Substitutions in a minibinder against a DUF3231 family protein

The target is a DUF3231 family protein from Paenibacillaceae.

Target sequence: MTTVFESVKEIFSQLVDDEPEPPINVGEVMDLWKYILFIDEAKVLEQIARNTTTDTELLNLIEDAIQICNSQTKRIKQLMEELGVPIPALPEDKPKSESSSIPMGVKLTDNEIAVMLAAKLLQSTKECSRSMMEAIRFDLGLMWANFFYEQSKLGAVLKSKMRKRGWIKYPPAYHPPGMPDQ

Starting binder: GPSFKETLKEKLKKKERAKQKREAIRELGRKYLEKADELEANGEEDKVGELALDFYDELSEIDNKY

Every structure and every effect on binding described here is a computed prediction, not a measurement.

The first step puts Lys14Arg, Ile25Thr and Val48Arg into the starting binder. Lys14 grazes target Glu81, Ile25 rests on target Leu15, and Val48 sits against target Val4, Phe5 and Val8. The variant ranks worse, so the start remains the parent, the design on which the next step builds. There is no reliable pose to inspect, but a charged arginine facing three hydrophobic side chains is a plausible culprit.

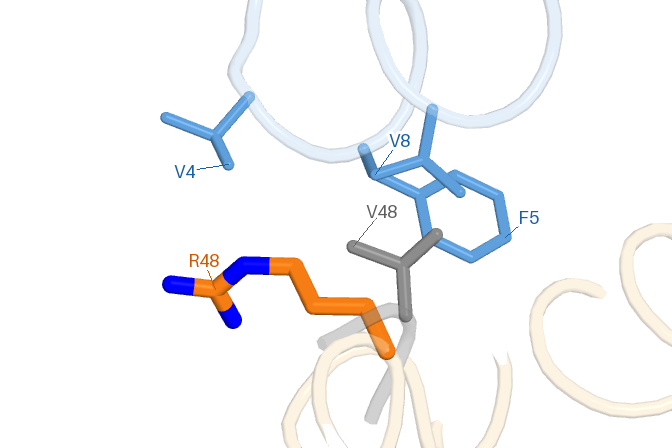
Val48Arg with target Val4, Phe5 and Val8, showing the old side chain in gray, the new one in orange and the target residues in blue. Each close-up shows one of several predicted models, with close polar atoms joined by dashes; a bond that most other predictions lack is treated as absent in the text.

Next come Ala18Arg, Glu40Tyr and Asn64Gln. Ala18 just reaches target Glu82, Glu40 touches target Phe5 and forms a salt bridge with Lys9, and Asn64 hydrogen-bonds to target Ser71. Predicted binding is about the same, and the parent stays. Arg18 gains a salt bridge with Glu82, but Tyr40 keeps only Phe5, Gln64 loses the hydrogen bond, and binder Ala36 leaves Lys9. The gain and the losses may cancel.

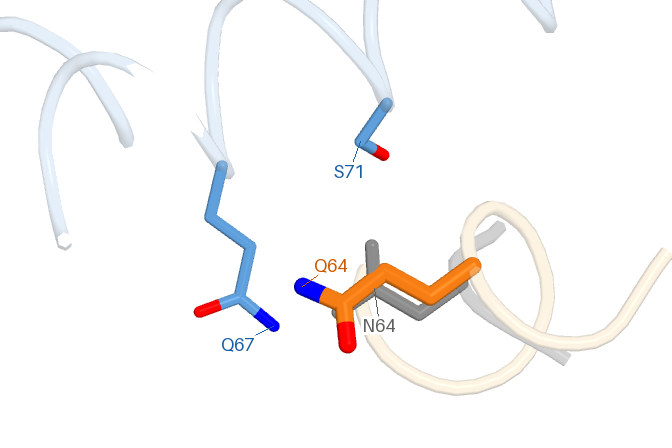
Asn64Gln with target Gln67 and Ser71.

Step three combines Glu40Lys, at the position paired with target Lys9, with Phe55Leu and Asp57Ser. Phe55 lies against target Phe12, Leu15 and Leu142, while Asp57 hydrogen-bonds to target Tyr149 and pairs with Lys153. The set is predicted to weaken binding and is dropped. Both salt bridges go, Ser57 holds no lasting contact, and Leu55 no longer reaches Leu142. Binder Ala36, Val48 and Ala52 also lose packing, so the cost may be spread widely.

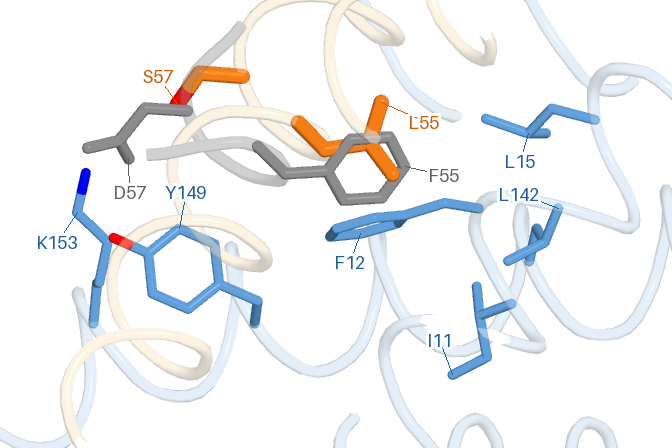
Phe55Leu and Asp57Ser with target Phe12, Leu15, Leu142, Tyr149 and Lys153.

Step four tries Glu40Lys with Tyr32Leu and Val48Tyr. Tyr32 leans on target Phe12, and the other two positions cover target Val4, Phe5, Val8 and Lys9. The result is a large predicted loss, with no dependable placement of the binder. Tyrosine may be too bulky at 48, and Lys40 may repel Lys9, but neither effect is isolated.

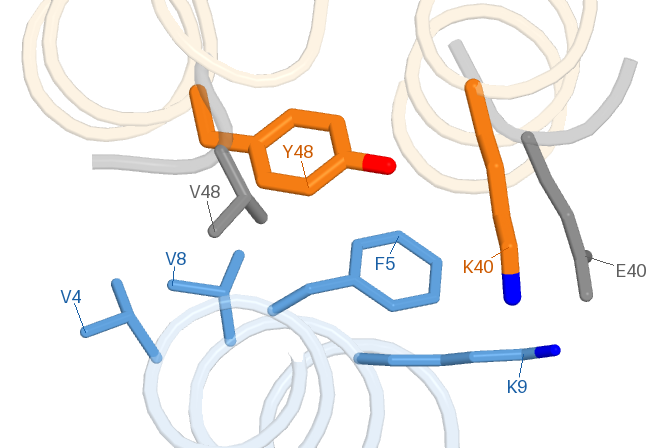
Val48Tyr and Glu40Lys with target Val4, Phe5, Val8 and Lys9.

Step five is Val48Ala alone, shortening the side chain that meets target Val4, Phe5 and Val8. This design ranks better and becomes the parent. Ala48 keeps Val4 and Phe5 and gives up Val8, while binder Phe55 now reaches target Ile11. A smaller residue probably lets the binder's second helix settle more comfortably, which would also fit the results for the arginine and tyrosine variants.

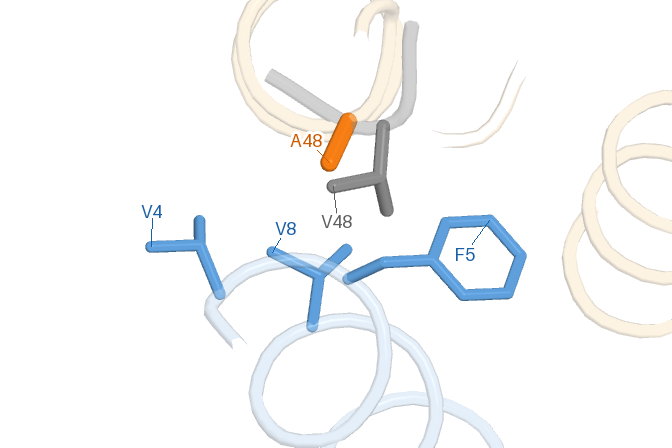
Val48Ala with target Val4, Phe5 and Val8.

One helical turn along, Ala52Tyr replaces an alanine that touches target Val8. The variant is predicted to bind more weakly and is set aside. Tyr52 spans target Val8 and Ile11, but binder Phe55 loses Ile11 and binder Ala36 loses target Phe12. In this parent, the ring seems to make room for itself at the expense of other packing.

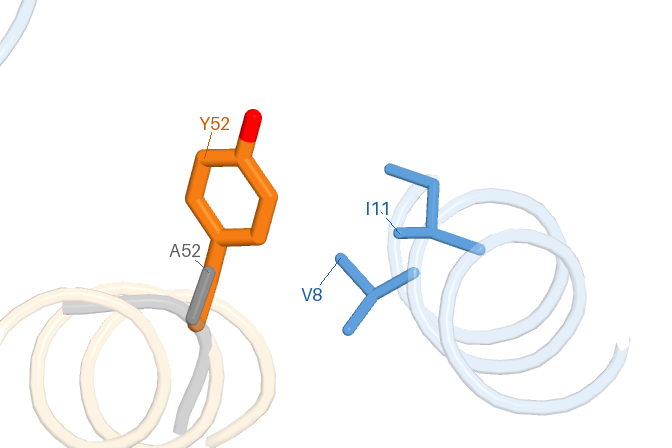
Ala52Tyr with target Val8 and Ile11.

Step seven makes Arg26Lys, Tyr56Met and Ser60Thr. Arg26 touches target Val16 and pairs with Asp18, Tyr56 covers target Leu142, Ala145, Asn146 and Tyr149, and Ser60 hydrogen-bonds to target Asn146 and Glu150. This is a predicted gain, and all three are carried forward. Each keeps its predecessor's contacts, with Met56 adding a backbone hydrogen bond to Asn146 and Thr60 adding packing against Glu150, although binder Phe55 slips off target Ile11. Flexible methionine and threonine's extra methyl may fit this target helix more snugly, but the credit belongs to the set.

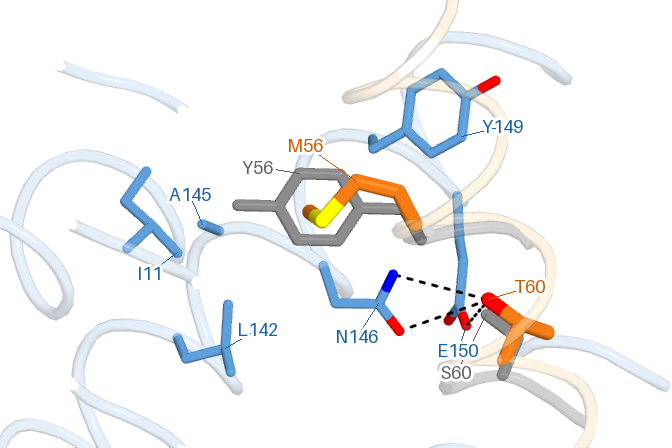
Tyr56Met and Ser60Thr with target Leu142, Ala145, Asn146, Tyr149 and Glu150.

Glu44Gln, Leu53Phe and Asp63Met follow. Glu44 is a loop residue without a steady partner, Leu53 touches target Tyr149, and Asp63 forms a salt bridge with target Arg75 while lying near the like-charged Glu150. The variant ranks far worse. Gln44 stays unengaged, Phe53 keeps Tyr149, and Met63 lies against target Arg75, Met143 and Asn146. The likeliest cost is the lost salt bridge, which nonpolar contact apparently does not repay.

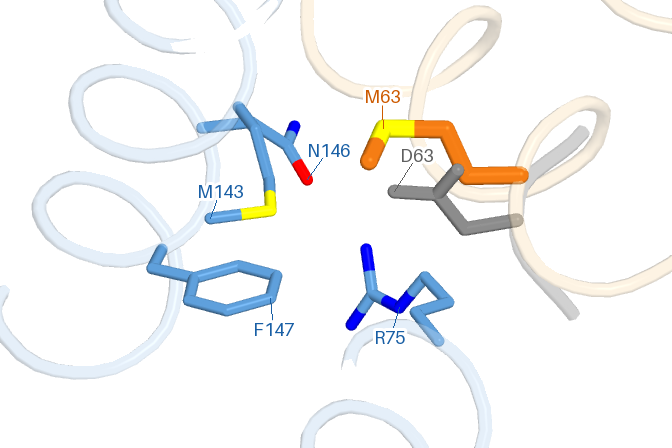
Asp63Met with target Arg75, Met143, Asn146 and Phe147.

Step nine brings Met56Leu, Leu59Tyr and Asp63Glu. Met56 stretches from target Leu142 to Tyr149, Leu59 touches target Leu142 and Asn146, and Asp63 pairs with target Arg75. The ranking is essentially unchanged, and the parent is retained. Leu56 holds only Asn146 and Tyr149, Tyr59 keeps the leucine's partners, and Glu63 preserves the salt bridge. That fits the idea that charge matters more than length at 63.

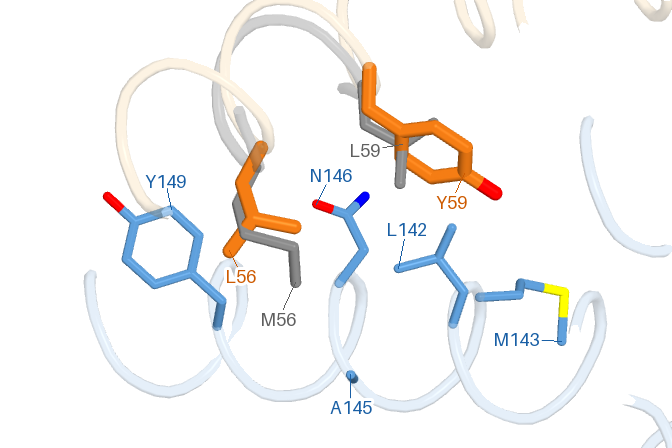
Met56Leu and Leu59Tyr with target Leu142, Ala145, Asn146 and Tyr149.

In step ten the substitutions are Arg17Gly, Ile25Met and Leu53Gly. Arg17 brushes target Gln78, Ile25 meets target Leu15, and Leu53 meets target Tyr149. Predicted binding stays level, so none is adopted. Met25 still covers Leu15, while the glycines contribute little or no contact. Binder Phe55 regains target Ile11, perhaps offsetting lost contacts with target Val16 and Gln78. A large side chain at 53 appears dispensable.

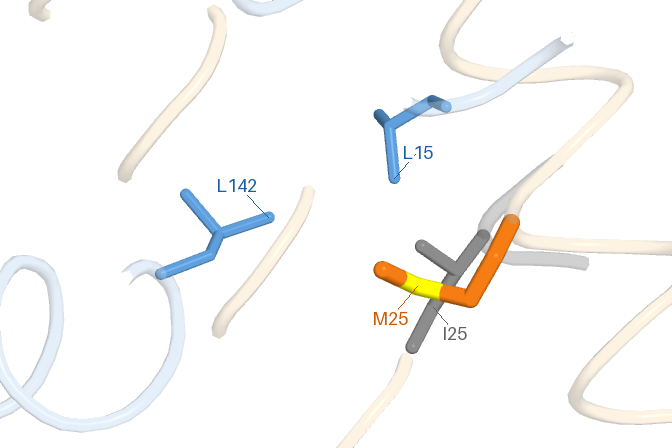
Ile25Met with target Leu15 and Leu142.

Step eleven joins Ala52Tyr with Lys5Arg and Leu53Met. Binder Lys5 has no regular partner, Ala52 touches target Val8, and Leu53 touches target Tyr149. This design is expected to be a stronger binder and becomes the parent. Arg5 remains unengaged and Met53 keeps Tyr149. Tyr52 again spans target Val8 and Ile11, but now binder Phe55 also reaches Ile11 and binder Ala36 holds on to target Phe12. Met53, or the substitutions inherited from step seven, may help accommodate a ring that was unfavorable in step six.

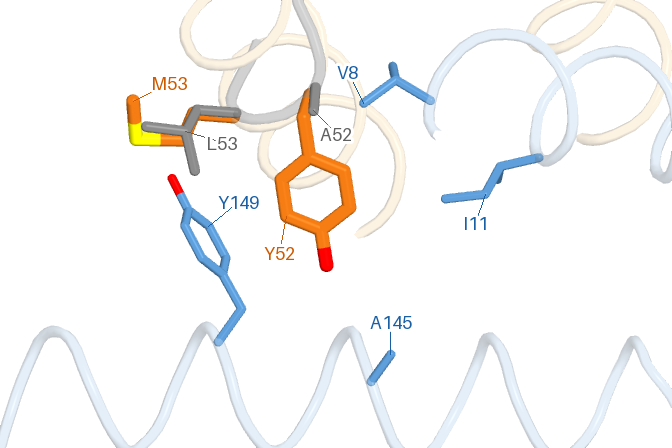
Ala52Tyr and Leu53Met with target Val8, Ile11, Ala145 and Tyr149.

Then come Ile25Leu, Glu40Lys and Thr60Tyr. Ile25 rests on target Leu15, Glu40 pairs with target Lys9, and Thr60 hydrogen-bonds to target Asn146 and Glu150. Together they are predicted to weaken binding greatly. Tyr60 touches Glu150 but makes neither hydrogen bond, Leu25 hardly reaches Leu15, and Lys40 loses the salt bridge. Binder Lys21 and Arg22 also lose their polar links to target Gln78 and Glu82, suggesting a broad shift, possibly from the bulk at 60.

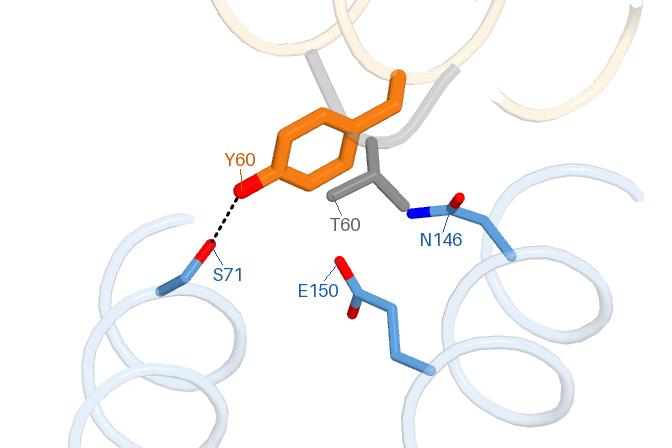
Thr60Tyr with target Ser71, Asn146 and Glu150.

Step thirteen makes Ala18Asp, Ala36Ile and Leu39Ser. Ala18 lies at the edge of target Glu82, Ala36 nestles among target Phe5, Lys9 and Phe12, and Leu39 touches Phe5. The design ranks far worse, and its pose is too uncertain to read. Repulsion between Asp18 and Glu82, crowding by the branched Ile36 and lost hydrophobic cover at 39 could each contribute.

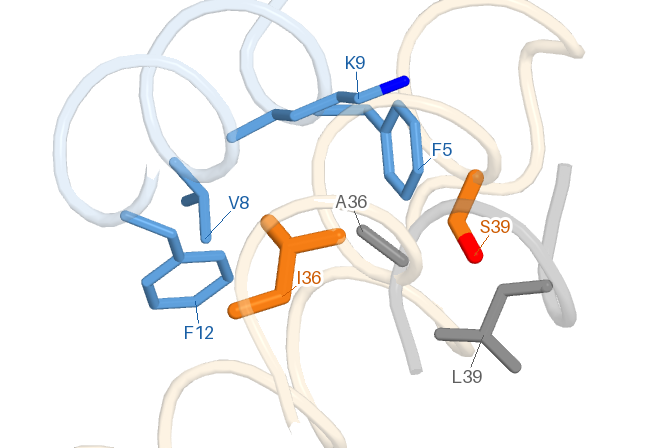
Ala36Ile and Leu39Ser, laid onto the parent's pose, with target Phe5, Val8, Lys9 and Phe12.

Step fourteen tries Lys21Glu, Arg30Met and Tyr52Arg. Lys21 lies against target Arg75 and hydrogen-bonds to Gln78, Arg30 touches target Val16, and Tyr52 covers target Val8 and Ile11. A much weaker binder is expected, and no trustworthy complex emerges. Arg52 would bring charge onto a hydrophobic patch, a reasonable suspect, although there are no contacts to confirm it.

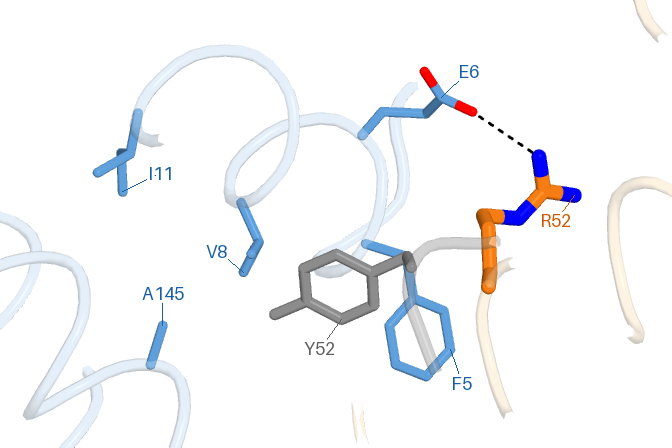
Tyr52Arg with target Phe5, Glu6, Val8, Ile11 and Ala145.

Step fifteen combines Arg22Met, Ala36Leu and Phe55Ala. Arg22 pairs with target Glu82, Ala36 sits among target Phe5, Lys9 and Phe12, and Phe55 contacts target Ile11, Phe12, Leu15 and Leu142. The outcome is a predicted loss. Met22 drops the salt bridge and Ala55 retains only Phe12. Leu36 adds target Val8, but its binder neighbors Leu33, Leu39 and Glu40 lose contacts, so the variant probably crowds one spot while hollowing out another.

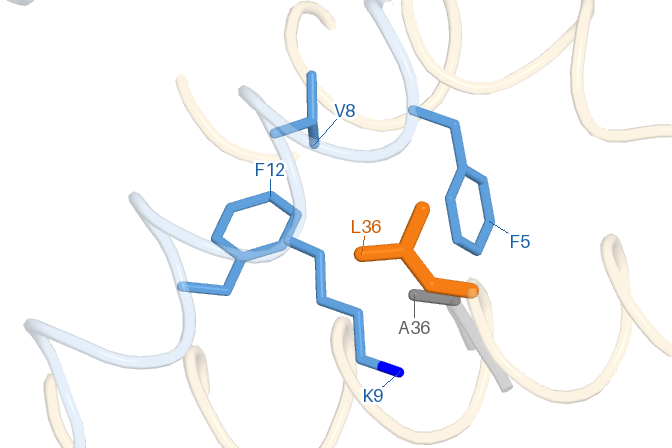
Ala36Leu with target Phe5, Val8, Lys9 and Phe12.

The best design is the one from step eleven, carrying Lys5Arg, Arg26Lys, Val48Ala, Ala52Tyr, Leu53Met, Tyr56Met and Ser60Thr. It ranks far better than the start, and its interface is predicted with confidence.

Final binder: GPSFRETLKEKLKKKERAKQKREAIKELGRKYLEKADELEANGEEDKAGELYMDFMDELTEIDNKY

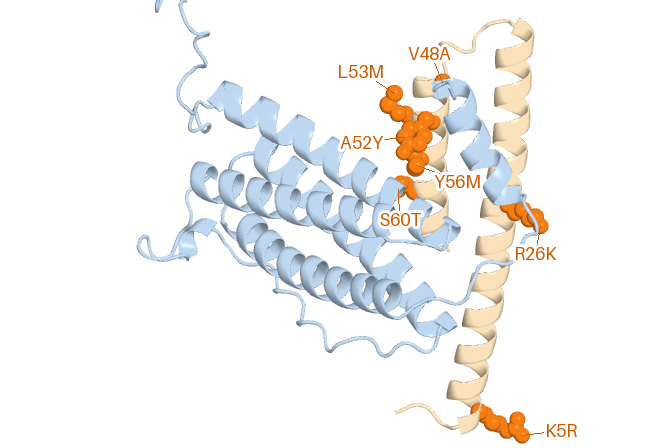
The final complex, with the target in pale blue, the binder in pale orange and the side chains that differ from the start as orange spheres.

The predictions favor a binder that covers the target's hydrophobic stripe of Val4, Phe5, Val8, Ile11, Phe12 and Leu15 with carefully sized side chains. On the binder, that means alanine at 36 and 48, nonpolar residues at 25, 33 and 39, and phenylalanine at 55, with tyrosine at 52 only where its surroundings accommodate it. Against target Asn146, Tyr149 and Glu150, they favor methionine at binder position 56 together with a small hydroxyl residue at 60. Around this core, binder acids at 37 and 40 meet target Lys9, those at 57 and 63 meet target Lys153 and Arg75, and basic residues at 22 and 26 meet target Glu82 and Asp18.

The predicted losses argue against charge at binder positions 48 or 52, bulk at 36, 48 or 60, lysine at 40, a smaller residue at 55 and removal of the acid at 63. Most of these warnings are inferred from grouped substitutions, and only Val48Ala is shown to give a predicted gain by itself.